# Fitting a minibinder to a surface of grease and charge

How does a small protein cover a hydrophobic surface that is laced with charged groups? A site on a DUF6932 family protein from Methylobacteriaceae poses this problem, with aromatic and aliphatic side chains lying among acidic and basic ones. Burying a nonpolar group usually pays, but stripping water from its charged neighbor has a cost.

The target sequence, which may be one domain of the protein: MLAIAQRFGTSIERKAILNGLLDYRHELRARGLGNGFQWIDGSFIENVELNRGRPPADIDIVTVVRRPGGMSADDFGNFIDNNLDIIDPSIIKRQYKVDGYFIDLDADAEIVALDAVYWSGLFSHQRVTSLWKGMLSVSLESDDEEARNHLAEGQNNAQAA

The starting minibinder, 91 residues long: SKKRSFIRLKIKLFILYARYAGSDDWDEFIEEFEDIFEEFIEELSEEDREQFEELMEETIKLFEEYKEEGLSIKEAFSLVILLLNVAFSRL

Co-folded model of the target and the binder:
């Protein structure tokens, strides 16, 4: 997370999005969704300020994660129903400005592979040119506090000057 | 097998989603989604059909709610993919 904050936290708008992502990641871990990683893609990892003349509005995230405490499928179904505020894409977008989706790593391995191919195929190409643009991967257990401190230092330095 | 049938379902749904992801054609999307899902249900044993019939009905209801609220097909589809995987894990 620190490297992502250093490379992509280059504007007030981008810092706001990254702080929203850090808040979302904190909440995911607090609810037991901390065993996995996230894919980061979309316009956020492009220079859309140069290419499109506007900042990114959000960040595209796929959360690839094991079920909390290895719970059964029935218990995970109930978990989803009781935690829609961090799972429902429409709610996540409103609260965190995250375009957030999930892969259940505790599903059947072939089903997980199919989902992985689908999401990686959507993220790996620029929509307009179909060029390969790459995708970032970051653990849910990462240097989030250092990333948050870096984003705050940039704001404090600007205020102090 | 159930697993082969489910993988076919998901491939067809992902192809459907690719056609409608940037679209507001909710009625066509819902109709085709229902057709694809019913095809899968017909491949299941009678014991397994009830769970997936209920899920299909709940999903269509969710799609109608998202349509009424002016939300995108992308948001609804992504939640349904997660719910489908959980439902299949119960089989």
């Amino acid at each position: 997370m620190l490297a992502i904050a250093q490379r992509f936290g280059t504007s007030i708008e981008r810092k706001a999005i990254l702080n929203g992502l850090l808040d979302y990641r904190h909440e995911l871990r607090a609810r037991g969704l901390g065993n996995g990683f996230q894919w980061i893609d979309g316009s956020f990892i492009e220079n859309v300020e140069l290419n499109r003349g506007r900042p990114p509005a959000d960040i595209d995230i796929v959360t690839v994660v094991r079920r909390p405490g290895g719970m059964s499928a029935d218990d995970f179904g109930n978990f989803i129903d009781n935690n829609l505020d961090i799972i429902d894409p429409s709610i996540i977008k409103r609260q965190y400005k995250v375009d957030g989706y999930f892969i259940d790593l505790d599903a059947d391995a072939e089903i997980v592979a199919l989902d992985a191919v689908y999401w990686s195929g959507l993220f790996s190409h620029q929509r307009v040119t179909s060029l390969w643009k790459g995708m970032l991967s970051v653990s849910l257990e990462s240097d989030d506090e250092e990333a948050r401190n870096h984003l705050a230092e940039g704001q404090n330095n600007a205020q102090a000057a | 097998s159930k697993k082969r049938s489910f993988i076919r379902l998901k491939i067809k749904l992902f192809i459907l989603y690719a056609r409608y992801a940037g679209s507001d054609d909710w009625d066509e999307f819902i109709e085709e989604f229902e057709d694809i899902f019913e095809e899968f249900i017909e491949e299941l044993s009678e014991e397994d059909r009830e769970q997936f019939e209920e899920l299909m009905e709940e999903t269509i209801k969710l799609f109608e709610e998202y349509k009424e609220e002016g939300l995108s097909i992308k948001e609804a589809f992504s939640l349904v993919i997660l719910l489908l995987n959980v439902a299949f894990s119960r089989l």

All structures and outcomes here are predictions from a model, not measurements, and real binding may differ. Each mutant is built on and compared with the template, meaning the best design so far.

## The ends of the binder and its first helix

What happens when R4D, early in helix 1, is paired with F88Q, late in helix 4? The pair is computed to be strongly unfavorable. In the template, Arg4 forms a salt bridge with the target's Glu110, and Phe88 rests against its Ile111. The mutant has no reliable placement on the target. Charge repulsion and lost hydrophobic contact are both plausible causes, but their shares cannot be separated.

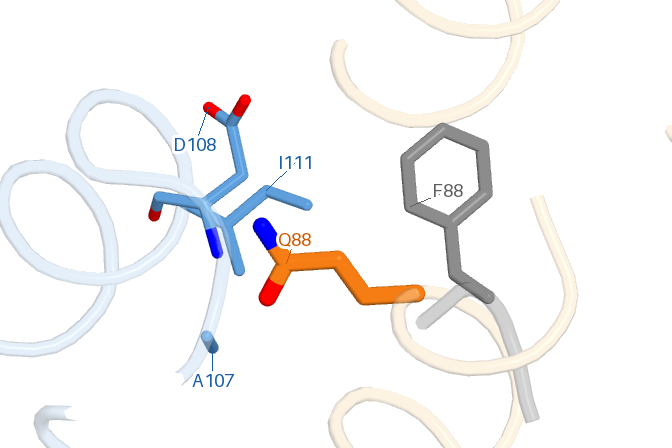
F88Q near target Ala107, Asp108 and Ile111, with the mutant laid onto the template's pose, the old side chain gray, the new one orange and target residues blue. Throughout, dashed lines are the polar contacts of just the one model drawn; the description keeps to bonds found in a majority of the models.

How about F6N in helix 1 with I81V in helix 4? This mutant is computed to be unfavorable. The binder's Phe6 also covers target Ile111, while its Ile81 only grazes target Asp115. The model cannot settle on a bound arrangement afterward. Trading a ring for a small amide looks like the larger loss, though the shorter valine may contribute.

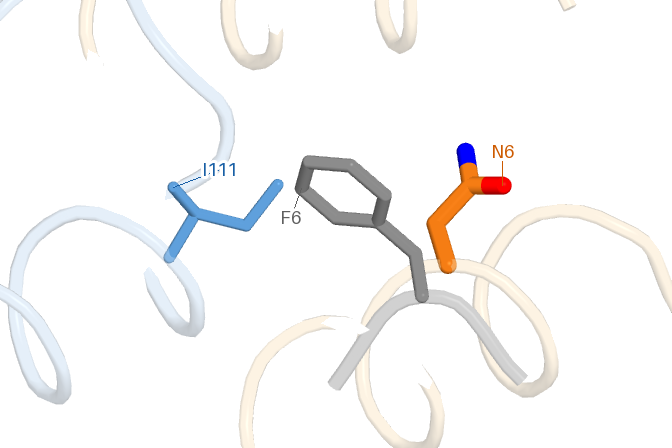
F6N beside target Ile111.

What does Y17Q do, farther along helix 1? It is computed to be favorable, and this mutant becomes the template. Tyr17 lies against the target's Tyr118 and Leu122, whereas Gln17 hydrogen bonds to Tyr118. Elsewhere, binder Tyr66, Glu69 and Lys74 gain contacts with target Asp88, Ser90 and Leu122, respectively, while binder Glu75 leaves target Pro89. A slimmer, flexible polar side chain may let the wider interface settle differently.

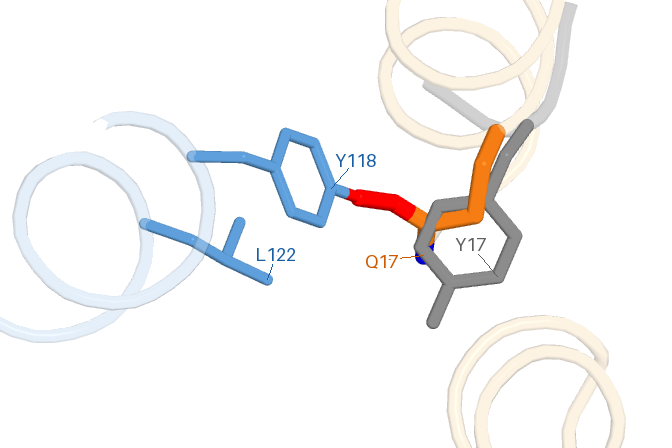
Y17Q with target Tyr118 and Leu122.

What follows from K10E in helix 1 together with E69W in helix 3? The computed effect is neutral, so the template stays. Lys10 touches target Leu114 and pairs with target Asp115; Glu10 instead puts a like charge beside that aspartate. Trp69 trades a hydrogen bond to target Ser90 for contact with target Leu84. Other contacts shift too, with binder Tyr66 leaving target Asp88 and binder Leu83 reaching target Ile80. New packing may offset the lost polar interactions.

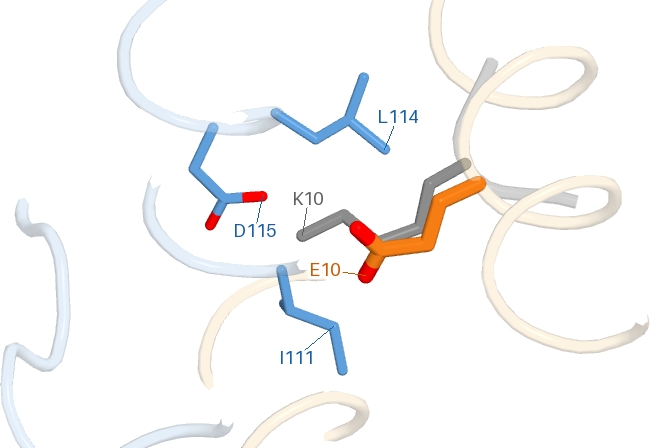
K10E near target Ile111, Leu114 and Asp115.

## Helix 4 and its surroundings

How does the binder respond to I7V in helix 1 plus L82Q in the middle of helix 4? The combination is computed to be very unfavorable. In the template, Ile7 leans on target Glu110, and Leu82 nestles against target Ile80 and Phe102. No dependable complex emerges for the mutant. An amide is probably a poor match for that nonpolar patch, although the trimmed residue 7 could matter too.

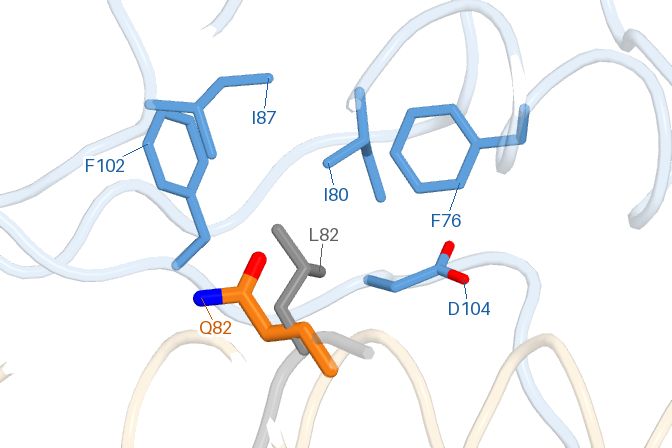
L82Q among target Phe76, Ile80, Ile87, Phe102 and Asp104.

Does E53K, a charge reversal in helix 3, make a difference? It is computed to be neutral and is not kept. Neither glutamate nor lysine makes a lasting contact with the target here, which likely explains the indifference.

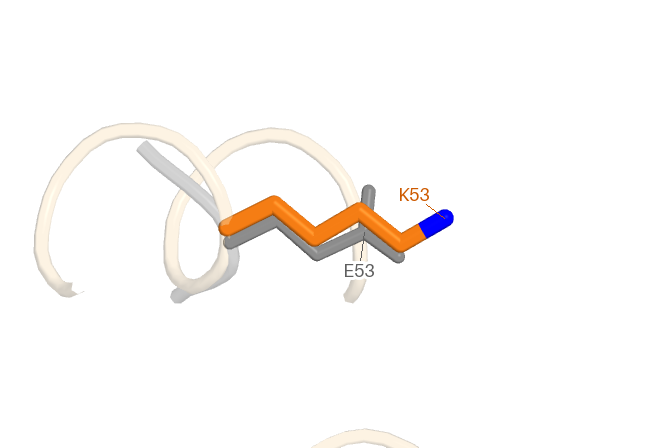
E53K, with no target residue close enough to be drawn.

And K74R, which preserves a positive charge in helix 4? The prediction is again essentially unchanged, and the template keeps lysine. Both side chains form a salt bridge with target Asp60 and touch target Leu122. Arginine hydrogen bonds to target Tyr101 where lysine rests against it, apparently an even trade.

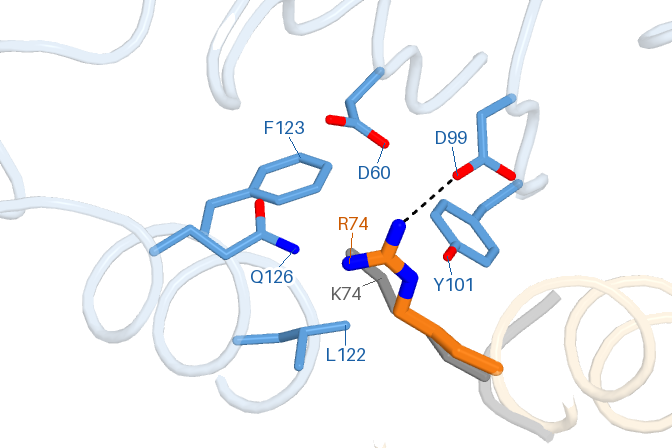
K74R with target Asp60, Asp99, Tyr101 and Leu122.

What comes of combining I7T in helix 1 with L71F in the loop before helix 4? Together they are computed to be unfavorable. Thr7 gives up isoleucine's contact with target Glu110 and only brushes target Ile111 and Leu114. Phe71 meets target Ser90 just as leucine does. Binder Tyr66, Glu69 and Phe88 also lose contacts, suggesting a general loosening that cannot be pinned on either change.

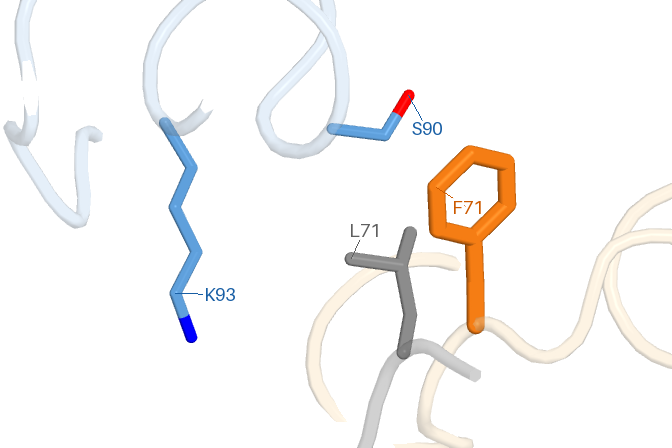
L71F near target Ser90 and Lys93.

How does L82Y fare on its own? This helix 4 change is computed to be strongly unfavorable. Leucine's fit against target Ile80 and Phe102 gives way to a complex the model cannot place with confidence. Tyrosine is bulkier and carries a hydroxyl. Taken with the earlier glutamine mutant, this suggests that the patch wants a nonpolar side chain of moderate size.

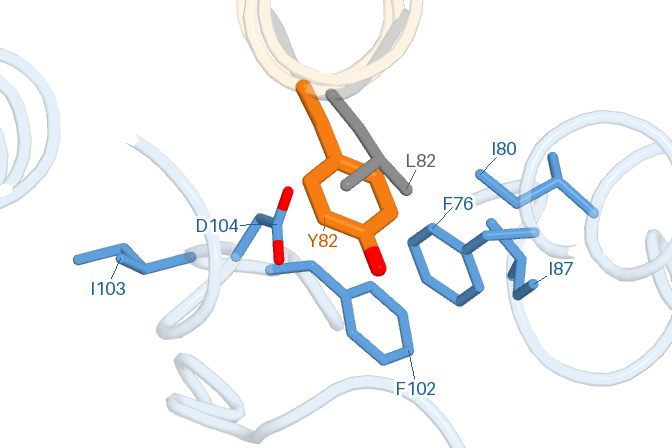
L82Y among target Phe76, Ile80, Ile87, Phe102, Ile103 and Asp104.

What if F6L in helix 1 accompanies S78D in helix 4? The computed result is highly unfavorable. The template sets Phe6 against target Ile111 and Ser78 against target Tyr101, and the mutant finds no convincing docking position. Aspartate may be costly to bury beside an aromatic ring, and leucine may cover Ile111 less well. Either or both could be responsible.

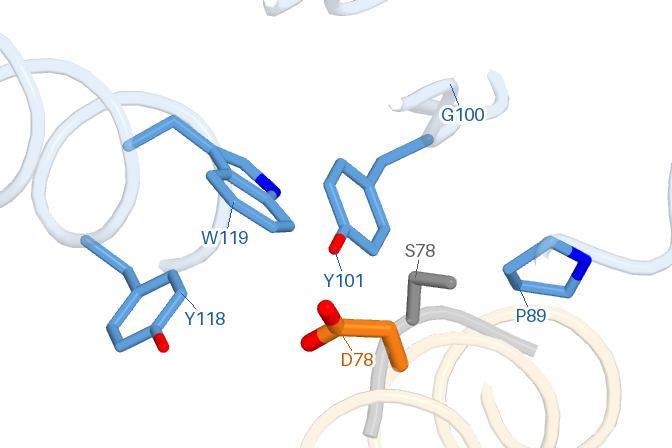
S78D near target Pro89, Gly100, Tyr101, Tyr118 and Trp119.

What is the effect of S89N, near the end of helix 4? It is computed to be unfavorable. Ser89 hydrogen bonds to target Arg67, while Asn89 sits against target Ala73 instead. Binder Leu83 gains contact with target Ile80, but that seems too little to repay the lost bond. Polar side chains of different reach are not always interchangeable.

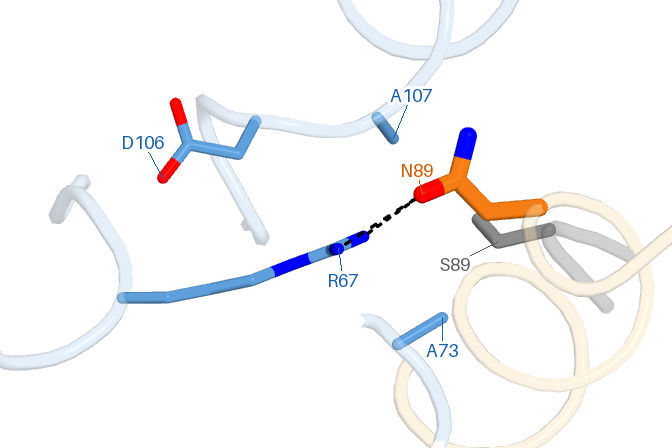
S89N with target Arg67, Ala73, Asp106 and Ala107.

What happens when K74L and E75N remove neighboring charges from helix 4? The pair is computed to be strongly favorable and gives the new template. Leu74 drops lysine's salt bridge to target Asp60 and its contact with target Tyr101, but stays against target Leu122. Glu75 pairs with target Lys93 while lying close to the like charge of target Asp99; Asn75 only skims that area. Binder Gln17 and Leu79 also gain packing against target Tyr118 and Leu84, respectively.

The lost salt bridges may not have repaid the cost of taking their charges out of water. The contacts alone do not explain so large a gain, however, and neither change is tested separately.

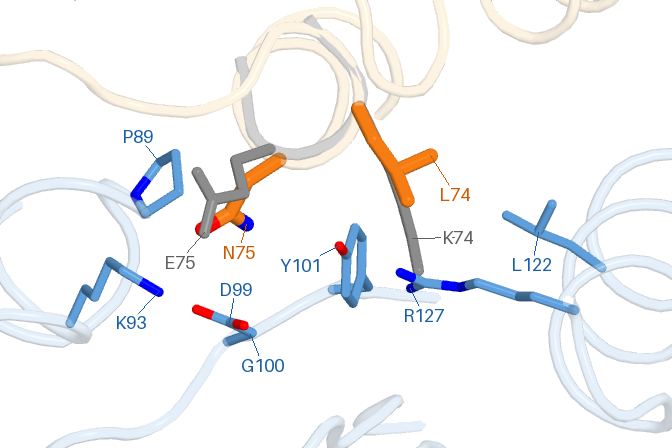
K74L and E75N near target Pro89, Lys93, Asp99, Tyr101 and Leu122.

Where does N85W, farther down helix 4, lead? The change is computed to be very unfavorable. Asn85 donates a hydrogen bond to target Asp115, and with tryptophan the binder's position becomes uncertain. The large indole probably crowds a spot suited to a compact polar group.

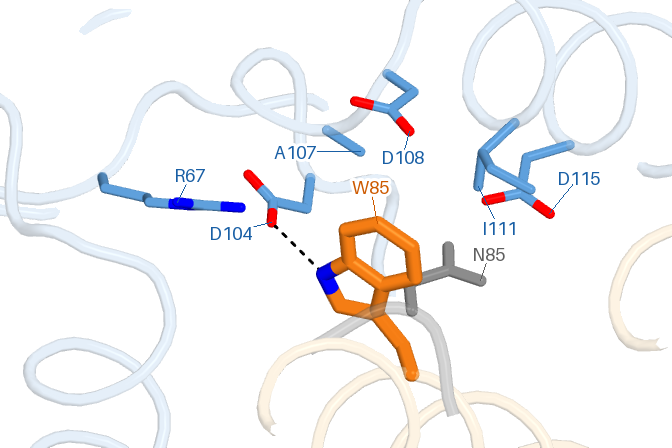
N85W among target Arg67, Asp104, Asp108, Ile111 and Asp115.

## Around the target's aromatic patch

What do A21E, in the loop after helix 1, and N75D in helix 4 do together? They are computed to be favorable, and both enter the template. Ala21 has no steady partner, whereas Glu21 forms a salt bridge with target Arg127. Asp75 replaces asparagine's glancing contacts with packing against target Pro89 and a hydrogen bond to target Tyr101. Binder Leu74 and Phe77 reach target Trp119 and Tyr118, respectively, while binder Gln17 and Tyr66 lose some packing.

A negative charge is now back near target Asp99, so that neighbor does not rule out an acid at binder position 75. Which change supplies the gain remains open.

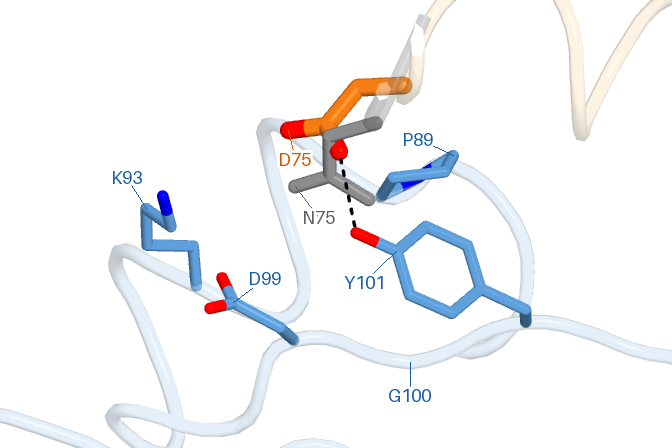
N75D with target Pro89, Lys93, Asp99, Gly100 and Tyr101.

How does F14Q in helix 1 combine with L74R in helix 4? This mutant is computed to be unfavorable and is set aside. Phe14 spreads across target Leu114, Asp115 and Tyr118; Gln14 keeps Tyr118 and hydrogen bonds to Asp115 but lets go of Leu114. Arg74 restores the salt bridge to target Asp60 and still meets target Tyr101, but loses leucine's contacts with target Trp119 and Leu122. The new polar links seem not to make up for the lost nonpolar cover, though the two changes are confounded.

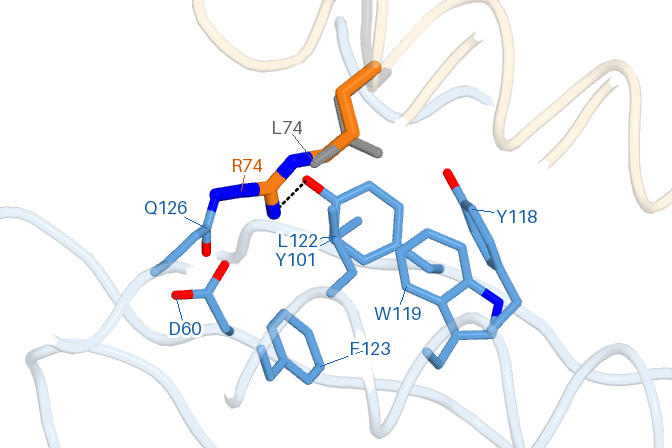
L74R near target Asp60, Tyr101, Trp119 and Leu122.

## The whole interface

The best design carries Y17Q, A21E, K74L and E75D, the last reached by way of asparagine. It is computed to be far more favorable than the start, and its interface is predicted with confidence.

Its sequence: SKKRSFIRLKIKLFILQARYEGSDDWDEFIEEFEDIFEEFIEELSEEDREQFEELMEETIKLFEEYKEEGLSILDAFSLVILLLNVAFSRL

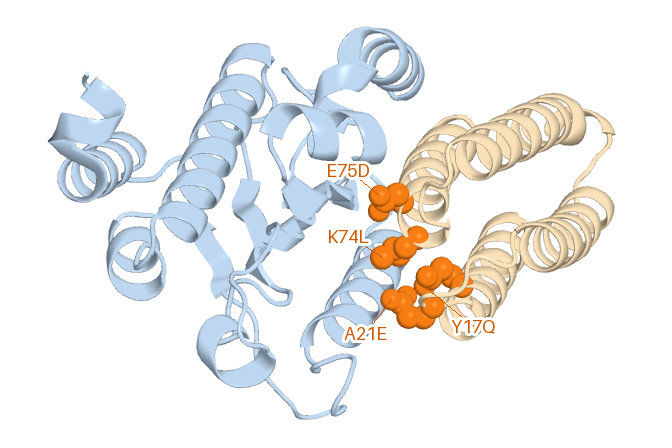
The final complex, with the target pale blue, the binder pale orange and side chains that differ from the start as orange spheres.

What does this target want from a binder? The predictions favor a nonpolar face built from helices 1 and 4. The clearest case is binder Leu82, a medium aliphatic side chain against target Ile80 and Phe102. Paired changes suggest, less firmly, keeping binder Phe6 and Phe88 over target Ile111, binder Phe14 across target Leu114 and Tyr118, and binder Leu74 against target Trp119 and Leu122.

Around that face, they favor polar groups of suitable length: binder Asn85 for target Asp115, binder Ser89 for target Arg67, and binder Gln17 for target Tyr118. Acids at binder positions 21 and 75 are favored together, facing target Arg127 and Tyr101.

In the binder, they discourage bulk at 85, a polar or oversized residue at 82, asparagine at 89 and possibly an acid at 78. They also give little reason to chase every salt bridge, since at position 74 the favored designs give one up and keep a hydrophobic contact instead.